Q: What is the target?

A: It is an XRE family transcriptional regulator from Cyanophyceae, possibly just one domain of it. The binder is an antibody Fv. The structures and binding effects that follow may be plausible, but all are computed and none is measured.

Q: The target sequence is: MYASLPRRQRKRHHRVDEIKVLPLEPSEFCKRWVDMPPEERGYYKVCVKAPAAATGLSERTVQGWGKNFEKRPDYVLNILRKEDILNQIRKLVLPPDAIKE

The starting heavy and light chains are: VH: QVQLLESGGKLVKPGGSLRLSCAASGFNIGNYMMIWIRQAPGKGLEWISYIGAQIHVTIYADSLMGRFTISRDNAKNSLYLQMNSLRTEDTAVYYCARRYYDPSSSDRHRRYIEHWGQGTLVTVSS VL: DIVMTQSPLSLPVTPGEPASISCRSSQSLLNSNGYSNLEWYLQKPGQSPQLLIYLVSNRFSGVPDRFSGSGSGTDFTLKISRVEAEDAGVYYCMQSGSLPNTFGGGTKVEIK

Computed backbone of the complex, before any changes:
């Protein structure tokens, strides 16, 4: 199932490029996937772990992006968007022993 | 019905290793923060480790000194706790538990431990 | 770490009478959005713990209305309006607004 976007783009050789329209900032990635509300004490320390795990970068590297991740390299945005999509797909997959009925 | 069933608790000698398992049913274990909590005989409750939902973020109590590793196998819908260098003070009933938290909900402030397993007893003794 | 202190440690209660359990935190549990992540759990004899109350005062599904929670800041209370035999066990408060999450030492409610 493909997300429907209101914008139209010219047809290109590789239509997959349309999926890349919506980069994802590390702060928003954390809001979606860290099991802690952003308003709670200790959020940043846990939050650093999520982009590090998603990108394969060290926690020290991610800490270097600042408290709001404002100094992040541009290339991580597409990595985080792709991981966000994969996580949403994983949520739809039932474990082998799940009860349907 | 959501169920959590721990197994693997037994008598081990100090310095030994043991792996606990927690089989989940009725839900996808990868969608929830899963936790291990222990209770020494006659004592209160102590959280010991968490593993995040979709992101493999793990957090441990400092008192464990790096001796325990939490992990999850989504294909088997199971949670694990690998315990190394066991000490007599690690003697406890170990519970796995599921934490409710939904970051996409308008009620994202709700967090609580909604389901607990039955527990498995680990005894560390000479 | 936030230390959670419960009192009393033991609470003998006559069936049908009220009970009150106190929980105090070493730091305020109020977060910037106005919520306090304070929960109450009951561990009946020989059982695993079960959730009673979350966010200070909200009863979890299936919890009888004789249980009520209140409090703010650092001071919280669980009340049982009319204690029944099945209410016996150890009650724990827990804070879940800061890592590590921490439990109170427990209050053993005994039916006389």
């Amino acid at each position: 199932m493909y997300a429907s976007l209101p914008r139209r783009q010219r047809k290109r050789h590789h239509r997959v490029d349309e999926i890349k329209v919506l980069p994802l900032e590390p702060s928003e990635f954390c809001k979606r996937w860290v099991d802690m509300p952003p308003e709670e004490r200790g959020y940043y320390k846990v939050c650093v772990k999520a982009p590090a795990a998603a990108t394969g970068l060290s926690e020290r590297t991610v800490q270097g992006w600042g408290k709001n991740f404002e100094k992040r390299p541009d290339y991580v945005l597409n990595i985080l968007r792709k991981e966000d999509i994969l996580n949403q797909i994983r949520k739809l997959v039932l474990p082998p022993d799940a009860i349907k009925e | 019905q959501v169920q959590l069933l721990e197994s693997g608790g037994k008598l081990v000698k100090p310095g030994g290793s043991l792996r606990l398992s927690c089989a989940a049913s009725g839900f996808n274990i990868g969608n929830y923060m899963m936790i291990w909590i222990r209770q020494a005989p006659g004592k209160g409750l102590e959280w010991i480790s968490y593993i995040g939902a979709q992101i493999h973020v793990t957090i441990y109590a400092d008192s464990l000194m790096g001796r325990f590793t939490i992990s999850r196998d989504n294909a088997k819908n199971s949670l694990y706790l690998q315990m190394n260098s066991l000490r007599t003070e690690d003697t406890a009933v170990y519970y796995c538990a599921r934490r409710y938290y939904d970051p996409s909900s308008s009620d994202r402030h709700r967090r609580y431990i909604e389901h607990w397993g039955q527990g498995t007893l680990v005894t560390v003794s000479s | 770490d936030i230390v959670m202190t419960q009192s009393p440690l033991s609470l003998p209660v006559t069936p049908g009478e009220p009970a009150s359990i106190s929980c105090r935190s070493s730091q305020s549990l109020l977060n910037s959005n106005g919520y306090s992540n304070l929960e109450w759990y009951l561990q009946k004899p020989g059982q695993s713990p079960q959730l009673l109350i979350y966010l200070v005062s909200n009863r979890f599904s299936g919890v009888p209305d004789r249980f009520s929670g209140s409090g703010s800041g650092t001071d919280f209370t669980l009340k049982i309006s009319r204690v029944e035999a099945e209410d016996a066990g150890v009650y724990y408060c827990m804070q879940s607004g800061s890592l590590p999450n921490t439990f109170g030492g427990g209050t053993k409610v005994e039916i006389k």

Where is the site?

A: It centers on the target's loop from V34 to G42, with neighboring helices and a second loop around P95. Numbering runs sequentially along each chain, without a standard antibody scheme. Each step is compared with the template, meaning the best design so far.

Q: Is the light L99V variant predicted to bind the target more strongly?

A: No, it appears comparable. Leucine and valine both rest against target M36 from CDR-L3, so the shorter hydrophobic side chain seems sufficient. Heavy P103 loses contact with target R32 at no evident net cost. The starting design remains the template.

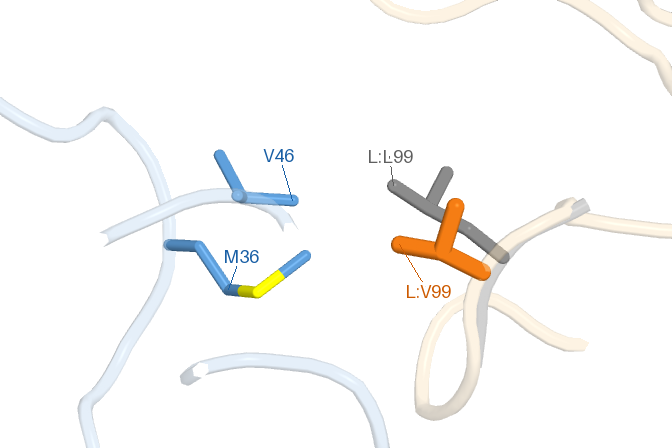
Light L99V near target M36 and V46, with the old side chain gray, the new one orange and target residues blue. Only one of the repeated predictions is pictured each time, with dashes for its possible hydrogen bonds; the text follows the consensus of the predictions, so the two can differ.

Q: Any binding benefit from light G97S?

A: Yes, a predicted benefit. This CDR-L3 glycine only grazes target E40 and R41, whereas serine forms a backbone-to-backbone hydrogen bond with R41. The pose shifts: light L30 also bonds to R41, heavy R99 gains a salt bridge to target E40, and heavy N28 and P103 give up contacts. Since serine bonds through its main chain, it may help by settling the loop's shape. The swap joins the template.

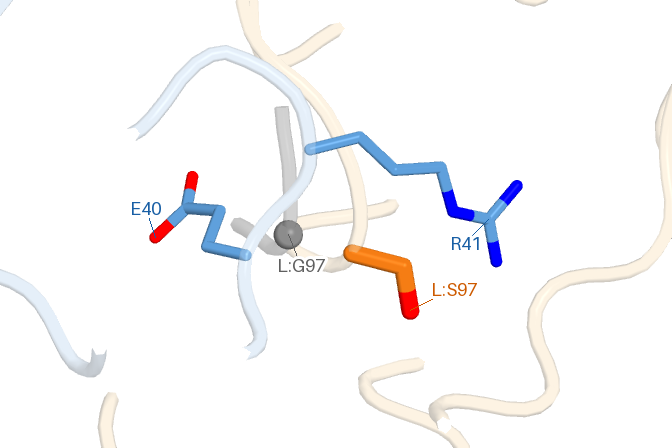
Light G97S beside target E40 and R41.

Q: Quick sanity check on heavy M33E: gain, loss, or wash?

A: A predicted loss. Both side chains lie against target D35 from CDR-H1, but glutamate puts one negative charge beside another, which probably repels. The pose moves, and despite new contacts with target D97 and E39, light S98 and L99 let go of target R41. Methionine stays.

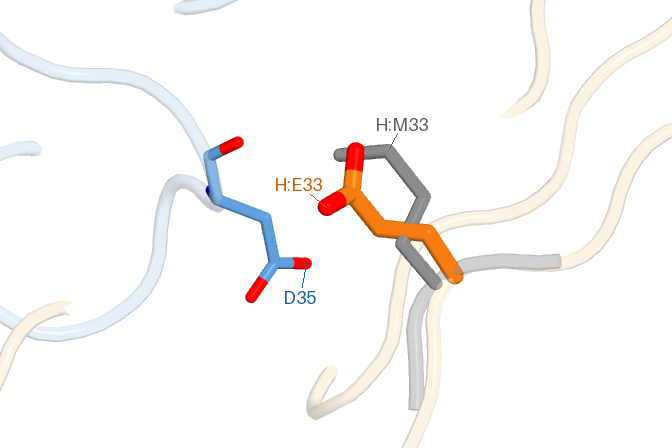
Heavy M33E next to target D35.

Q: Is heavy Y101N expected to strengthen binding?

A: No, predicted binding is far weaker. The CDR-H3 tyrosine lies across target D35, M36 and P37, while asparagine finds no lasting contact. Links to target E40 and R41 go too. A small polar group probably cannot replace the ring's broad surface.

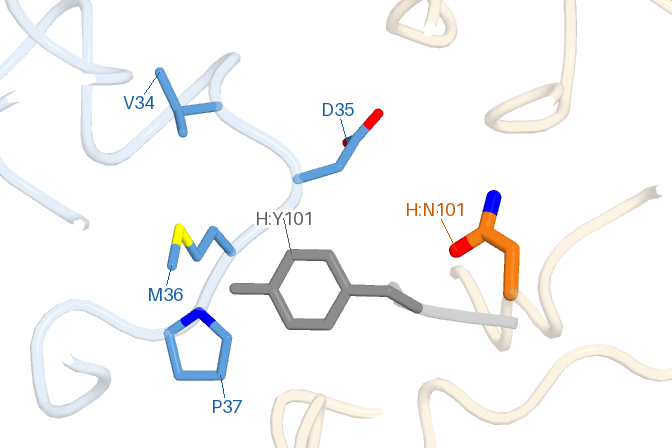
Heavy Y101N by target V34, D35, M36 and P37.

Q: Does heavy N28T bring any benefit?

A: No benefit and no harm are predicted. Asparagine in CDR-H1 touches target P95 and hydrogen-bonds to its backbone. Threonine does the same and adds bonds to target P96 and D97, while heavy I55 loses target F29. Extra bonds at this edge may be worth little, as water can satisfy the same groups. The template is unchanged.

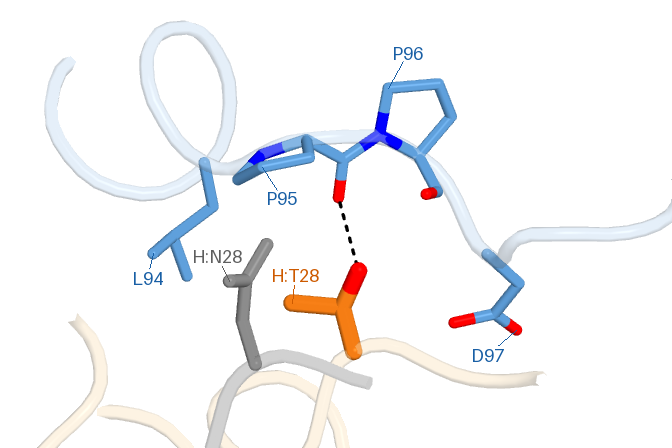
Heavy N28T alongside target L94, P95, P96 and D97.

Q: Gain, loss, or wash for heavy Y50F?

A: A computed wash. The CDR-H2 tyrosine contacts target M36, while phenylalanine, lacking the hydroxyl, merely brushes target V46. Heavy N28 and N31 gain hydrogen bonds to target P96 and D97. Either those compensate or the M36 contact matters little. The swap is not kept.

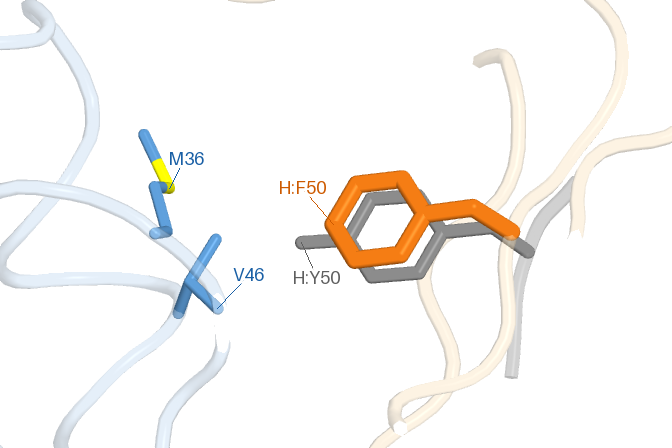
Heavy Y50F near target M36 and V46.

Q: Is the light S96R variant predicted to bind more strongly?

A: No, it appears to bind more weakly. Serine in CDR-L3 hardly reaches target E40, and arginine forms a salt bridge with it. However, heavy R99 loses its own bridge to E40, and light S98 and L99 lose target R41. The bulky newcomer seems to compete for an occupied partner and disturb its own loop.

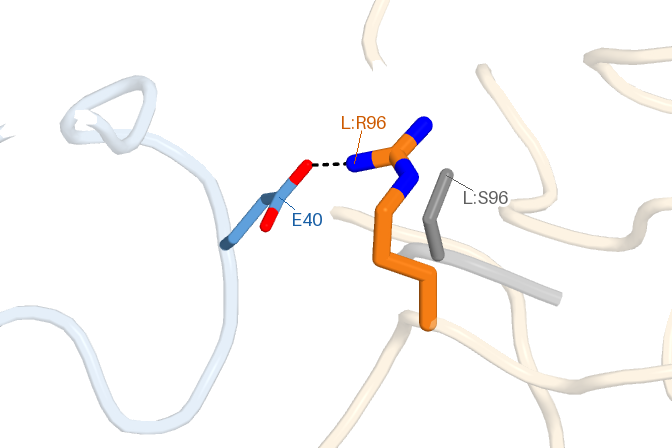
Light S96R with target E40.

Q: Any benefit from heavy Q54V together with heavy Y101Q?

A: None, the pair is a predicted liability. In CDR-H2, valine keeps glutamine's contacts with target W33 and K91. At heavy 101, the tyrosine's coverage of target D35, M36 and P37 gives way to a hydrogen bond with the D35 backbone. Heavy I55 and light L30 lose contacts too. Given Y101N, the missing ring is the likelier cause, though this step cannot separate the swaps.

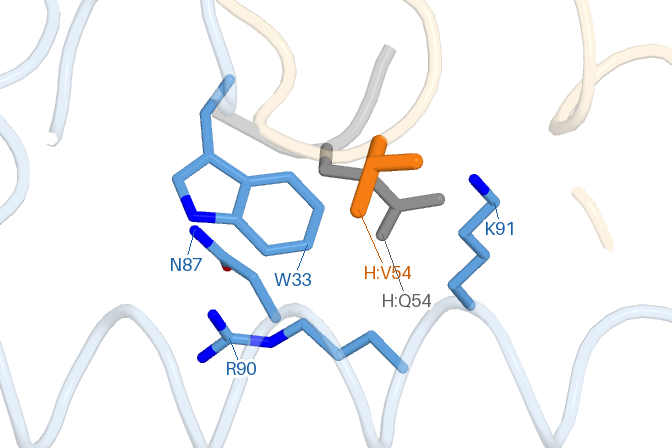
Heavy Q54V among target W33, N87, R90 and K91.

Q: How does heavy R99G come out: gain, loss, or wash?

A: A predicted gain. The CDR-H3 arginine has a salt bridge to target E40, and glycine has no stable target contact. Heavy R111 now reaches target M36 and bridges to E40, though it lies less snugly against that glutamate. Heavy N28 picks up target L94. The contacts don't fully explain the gain, but removing one of two arginines around E40 may relieve crowding and repulsion. This becomes the template.

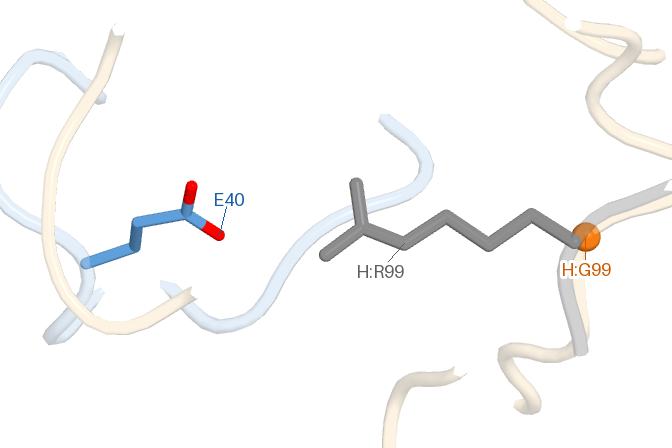
Heavy R99G near target E40.

Q: Does light L99F make for stronger predicted binding?

A: No, it looks comparable. Leucine touches target M36 and G42 and shares a backbone hydrogen bond with target R41. Phenylalanine keeps M36 and reaches target V46, but gives up the others, while light S97 gains a backbone bond to G42. It looks like an even trade at a position that tolerates different hydrophobic sizes. Leucine stays.

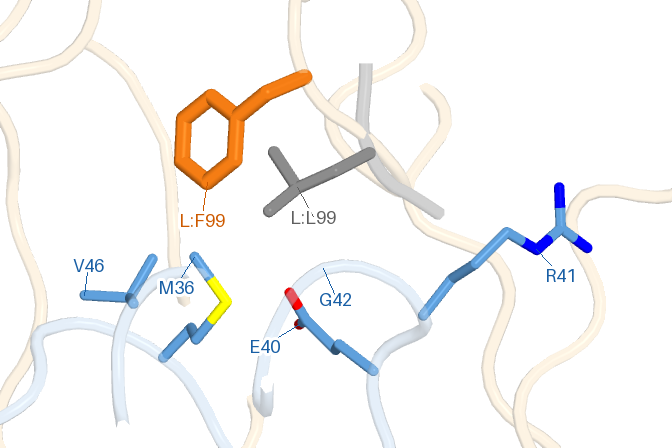
Light L99F amid target M36, E40, R41, G42 and V46.

Q: Is there a binding benefit from heavy R111L?

A: None. It is a severe predicted liability. This CDR-H3 arginine lies along target M36 and P37 and pairs its charge with target E40. With leucine, no reliable placement of the antibody emerges, so there are no new contacts to read. Leucine is hydrophobic but lacks the reach and charge, which presumably matter here.

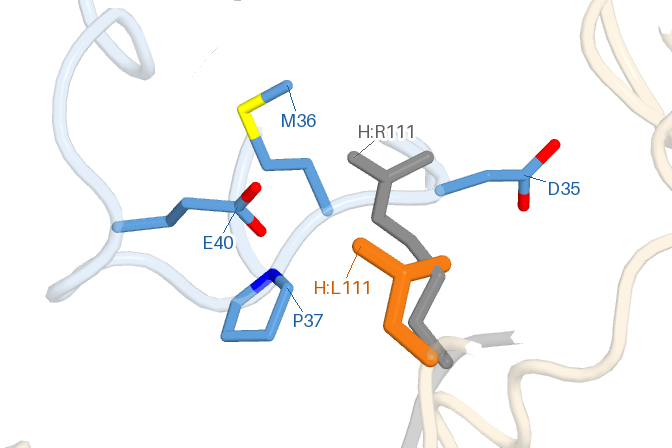
Heavy R111L with target D35, M36, P37 and E40.

Q: Quick check on heavy Y101V: gain, loss, or wash?

A: A large predicted loss. Tyrosine spans target D35, M36 and P37, whereas the valine variant's position on the target is too uncertain to interpret. With polar replacements also faring poorly, this suggests the spot needs the ring's size and flatness, beyond hydrophobic character alone.

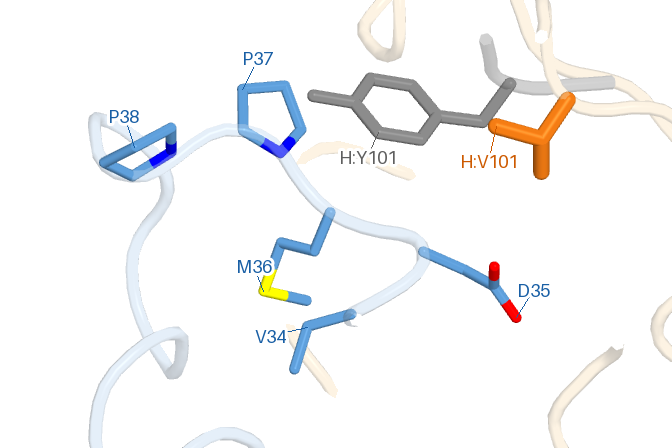
Heavy Y101V near target V34, D35, M36, P37 and P38.

Q: Is the variant with heavy G52M and heavy Q54V predicted to bind more strongly?

A: Yes, it appears stronger. Glycine in CDR-H2 only skims target D35, while methionine settles against target V34, D35 and M36. Valine keeps glutamine's contacts with target W33, N87 and K91 and adds R90. Heavy N31 gains a hydrogen bond to the K91 backbone, although heavy I55 loses target F29 and A50. Methionine plausibly fills empty space, and valine suits the tryptophan and the hydrocarbon stems of arginine and lysine. Neither swap is tested alone, so the credit goes to the pair, and both enter the template.

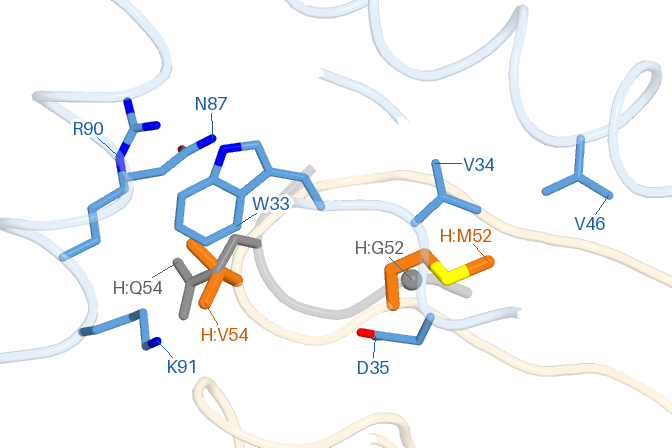
Heavy G52M and Q54V with target W33, V34, D35, V46, N87, R90 and K91.

Q: Any benefit from heavy A53I?

A: None, it is predicted to hurt. Alanine in CDR-H2 hydrogen-bonds through its backbone to target D35. Isoleucine keeps that bond and presses its side chain against D35. Heavy N28 gains bonds around target P95, but heavy N31 and Y101 lose theirs to the target K91 and M36 backbones, and heavy P103 leaves target R32. The added bulk probably nudges neighboring loops out of place.

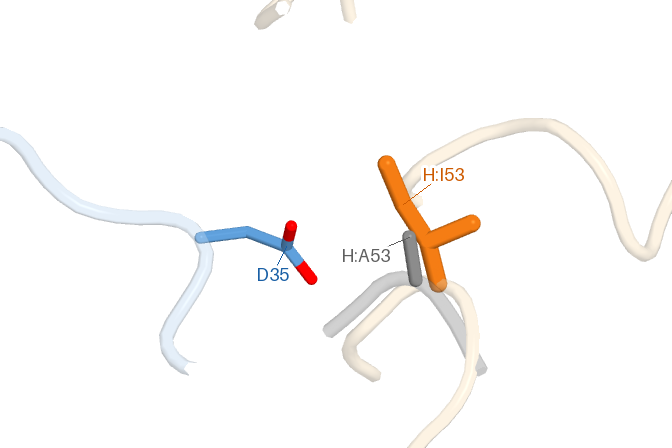
Heavy A53I against target D35.

Q: Heavy R111Y with light S28W: gain, loss, or wash?

A: A heavy predicted loss. Tyrosine gives up arginine's contact with target M36 and salt bridge to target E40, and scarcely meets target D35. In CDR-L1, tryptophan keeps serine's backbone bond to target R41, though light L30 and S98 lose that residue. R111L points to the missing arginine as the main cause, but the tryptophan may contribute.

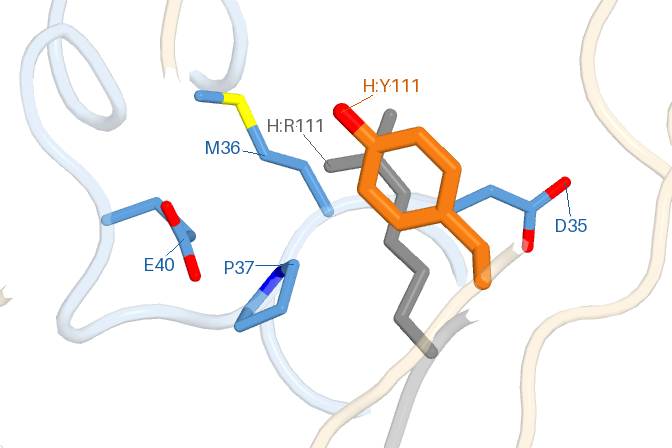
Heavy R111Y near target D35, M36, P37 and E40.

Q: Is light S28P with light L99M expected to bind more strongly?

A: No, the prediction is about level. Proline preserves serine's backbone bond to target R41. Methionine retains leucine's contact with target M36 and backbone bond to R41, but not its contact with target G42. Light L29 gains a bond to R41, while heavy N31 loses its bond to target K91. Main-chain bonds can survive side-chain changes, which may explain the tolerance. Neither swap is kept.

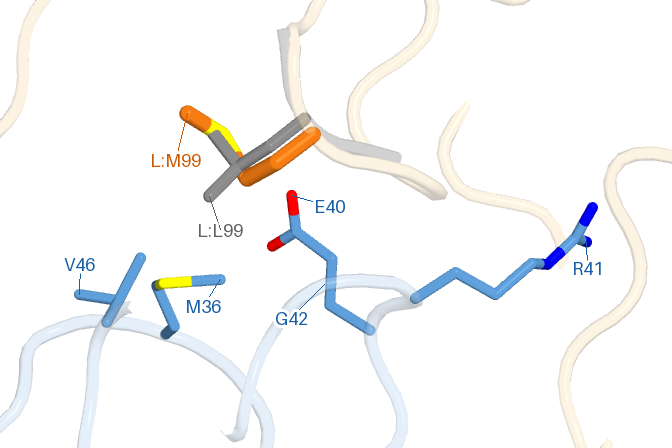
Light L99M among target M36, E40, R41, G42 and V46.

Q: Do heavy V54T and heavy Y101R offer any benefit together?

A: None, they are a predicted liability. Threonine holds valine's contacts with target W33, N87 and K91 but drops R90. Arginine only grazes target D35, despite the opposite charge, and forfeits tyrosine's coverage of D35 through P37 and its bond to the M36 backbone. Heavy A53 also loses its bond to D35. Earlier steps make the ring's removal the main suspect.

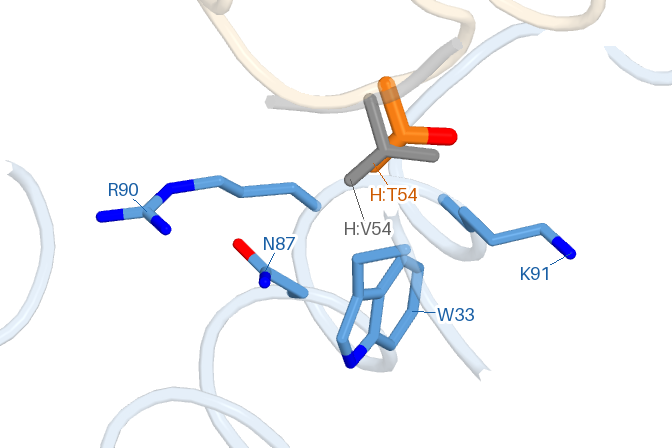
Heavy V54T beside target W33, N87, R90 and K91.

Q: And heavy V54T alone: gain, loss, or wash?

A: A predicted wash. Threonine, shaped much like valine, again keeps target W33, N87 and K91 without R90, and heavy N31 loses its bond to K91. That costs little, which points to Y101R as the cause of the previous loss. Valine stays.

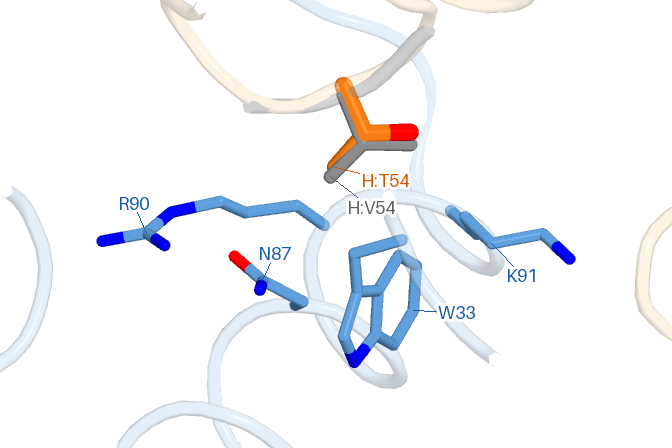
Heavy V54T on its own, with target W33, N87, R90 and K91.

Q: Which design is best overall?

A: The one carrying light G97S and heavy R99G, G52M and Q54V. It is predicted to bind far better than the start, with a confidently modelled interface.

Its sequences are: VH: QVQLLESGGKLVKPGGSLRLSCAASGFNIGNYMMIWIRQAPGKGLEWISYIMAVIHVTIYADSLMGRFTISRDNAKNSLYLQMNSLRTEDTAVYYCARGYYDPSSSDRHRRYIEHWGQGTLVTVSS VL: DIVMTQSPLSLPVTPGEPASISCRSSQSLLNSNGYSNLEWYLQKPGQSPQLLIYLVSNRFSGVPDRFSGSGSGTDFTLKISRVEAEDAGVYYCMQSSSLPNTFGGGTKVEIK

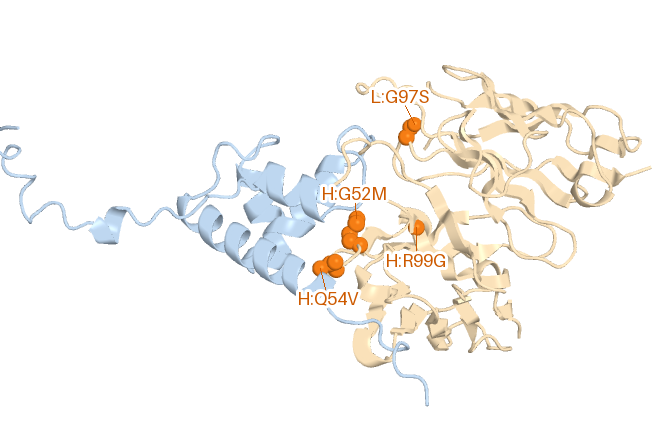
The final complex, with the target pale blue, the binder pale orange and side chains that differ from the start as orange spheres.

Q: What does this target want from a binder?

A: The predictions favor a close fit around the target loop from V34 to G42. Heavy Y101 supplies an aromatic ring across target D35 to P37, and heavy R111 a long, positive side chain that touches M36 and pairs with E40. Every variant replacing either fares worse.

Around them, the predictions favor methionine at heavy 52 paired with valine or threonine at heavy 54, a small residue at heavy 53, and glycine over arginine at heavy 99. Light S97 and its neighbors hold target R41 largely through backbone bonds. Light 99 accepts various hydrophobic side chains against target M36, and heavy 28 and 50 tolerate conservative swaps.

They disfavor a negative charge at heavy 33 or extra bulk at heavy 53, both beside target D35, and additional arginines crowding target E40. A new salt bridge or hydrogen bond seems to help only when the surrounding fit survives.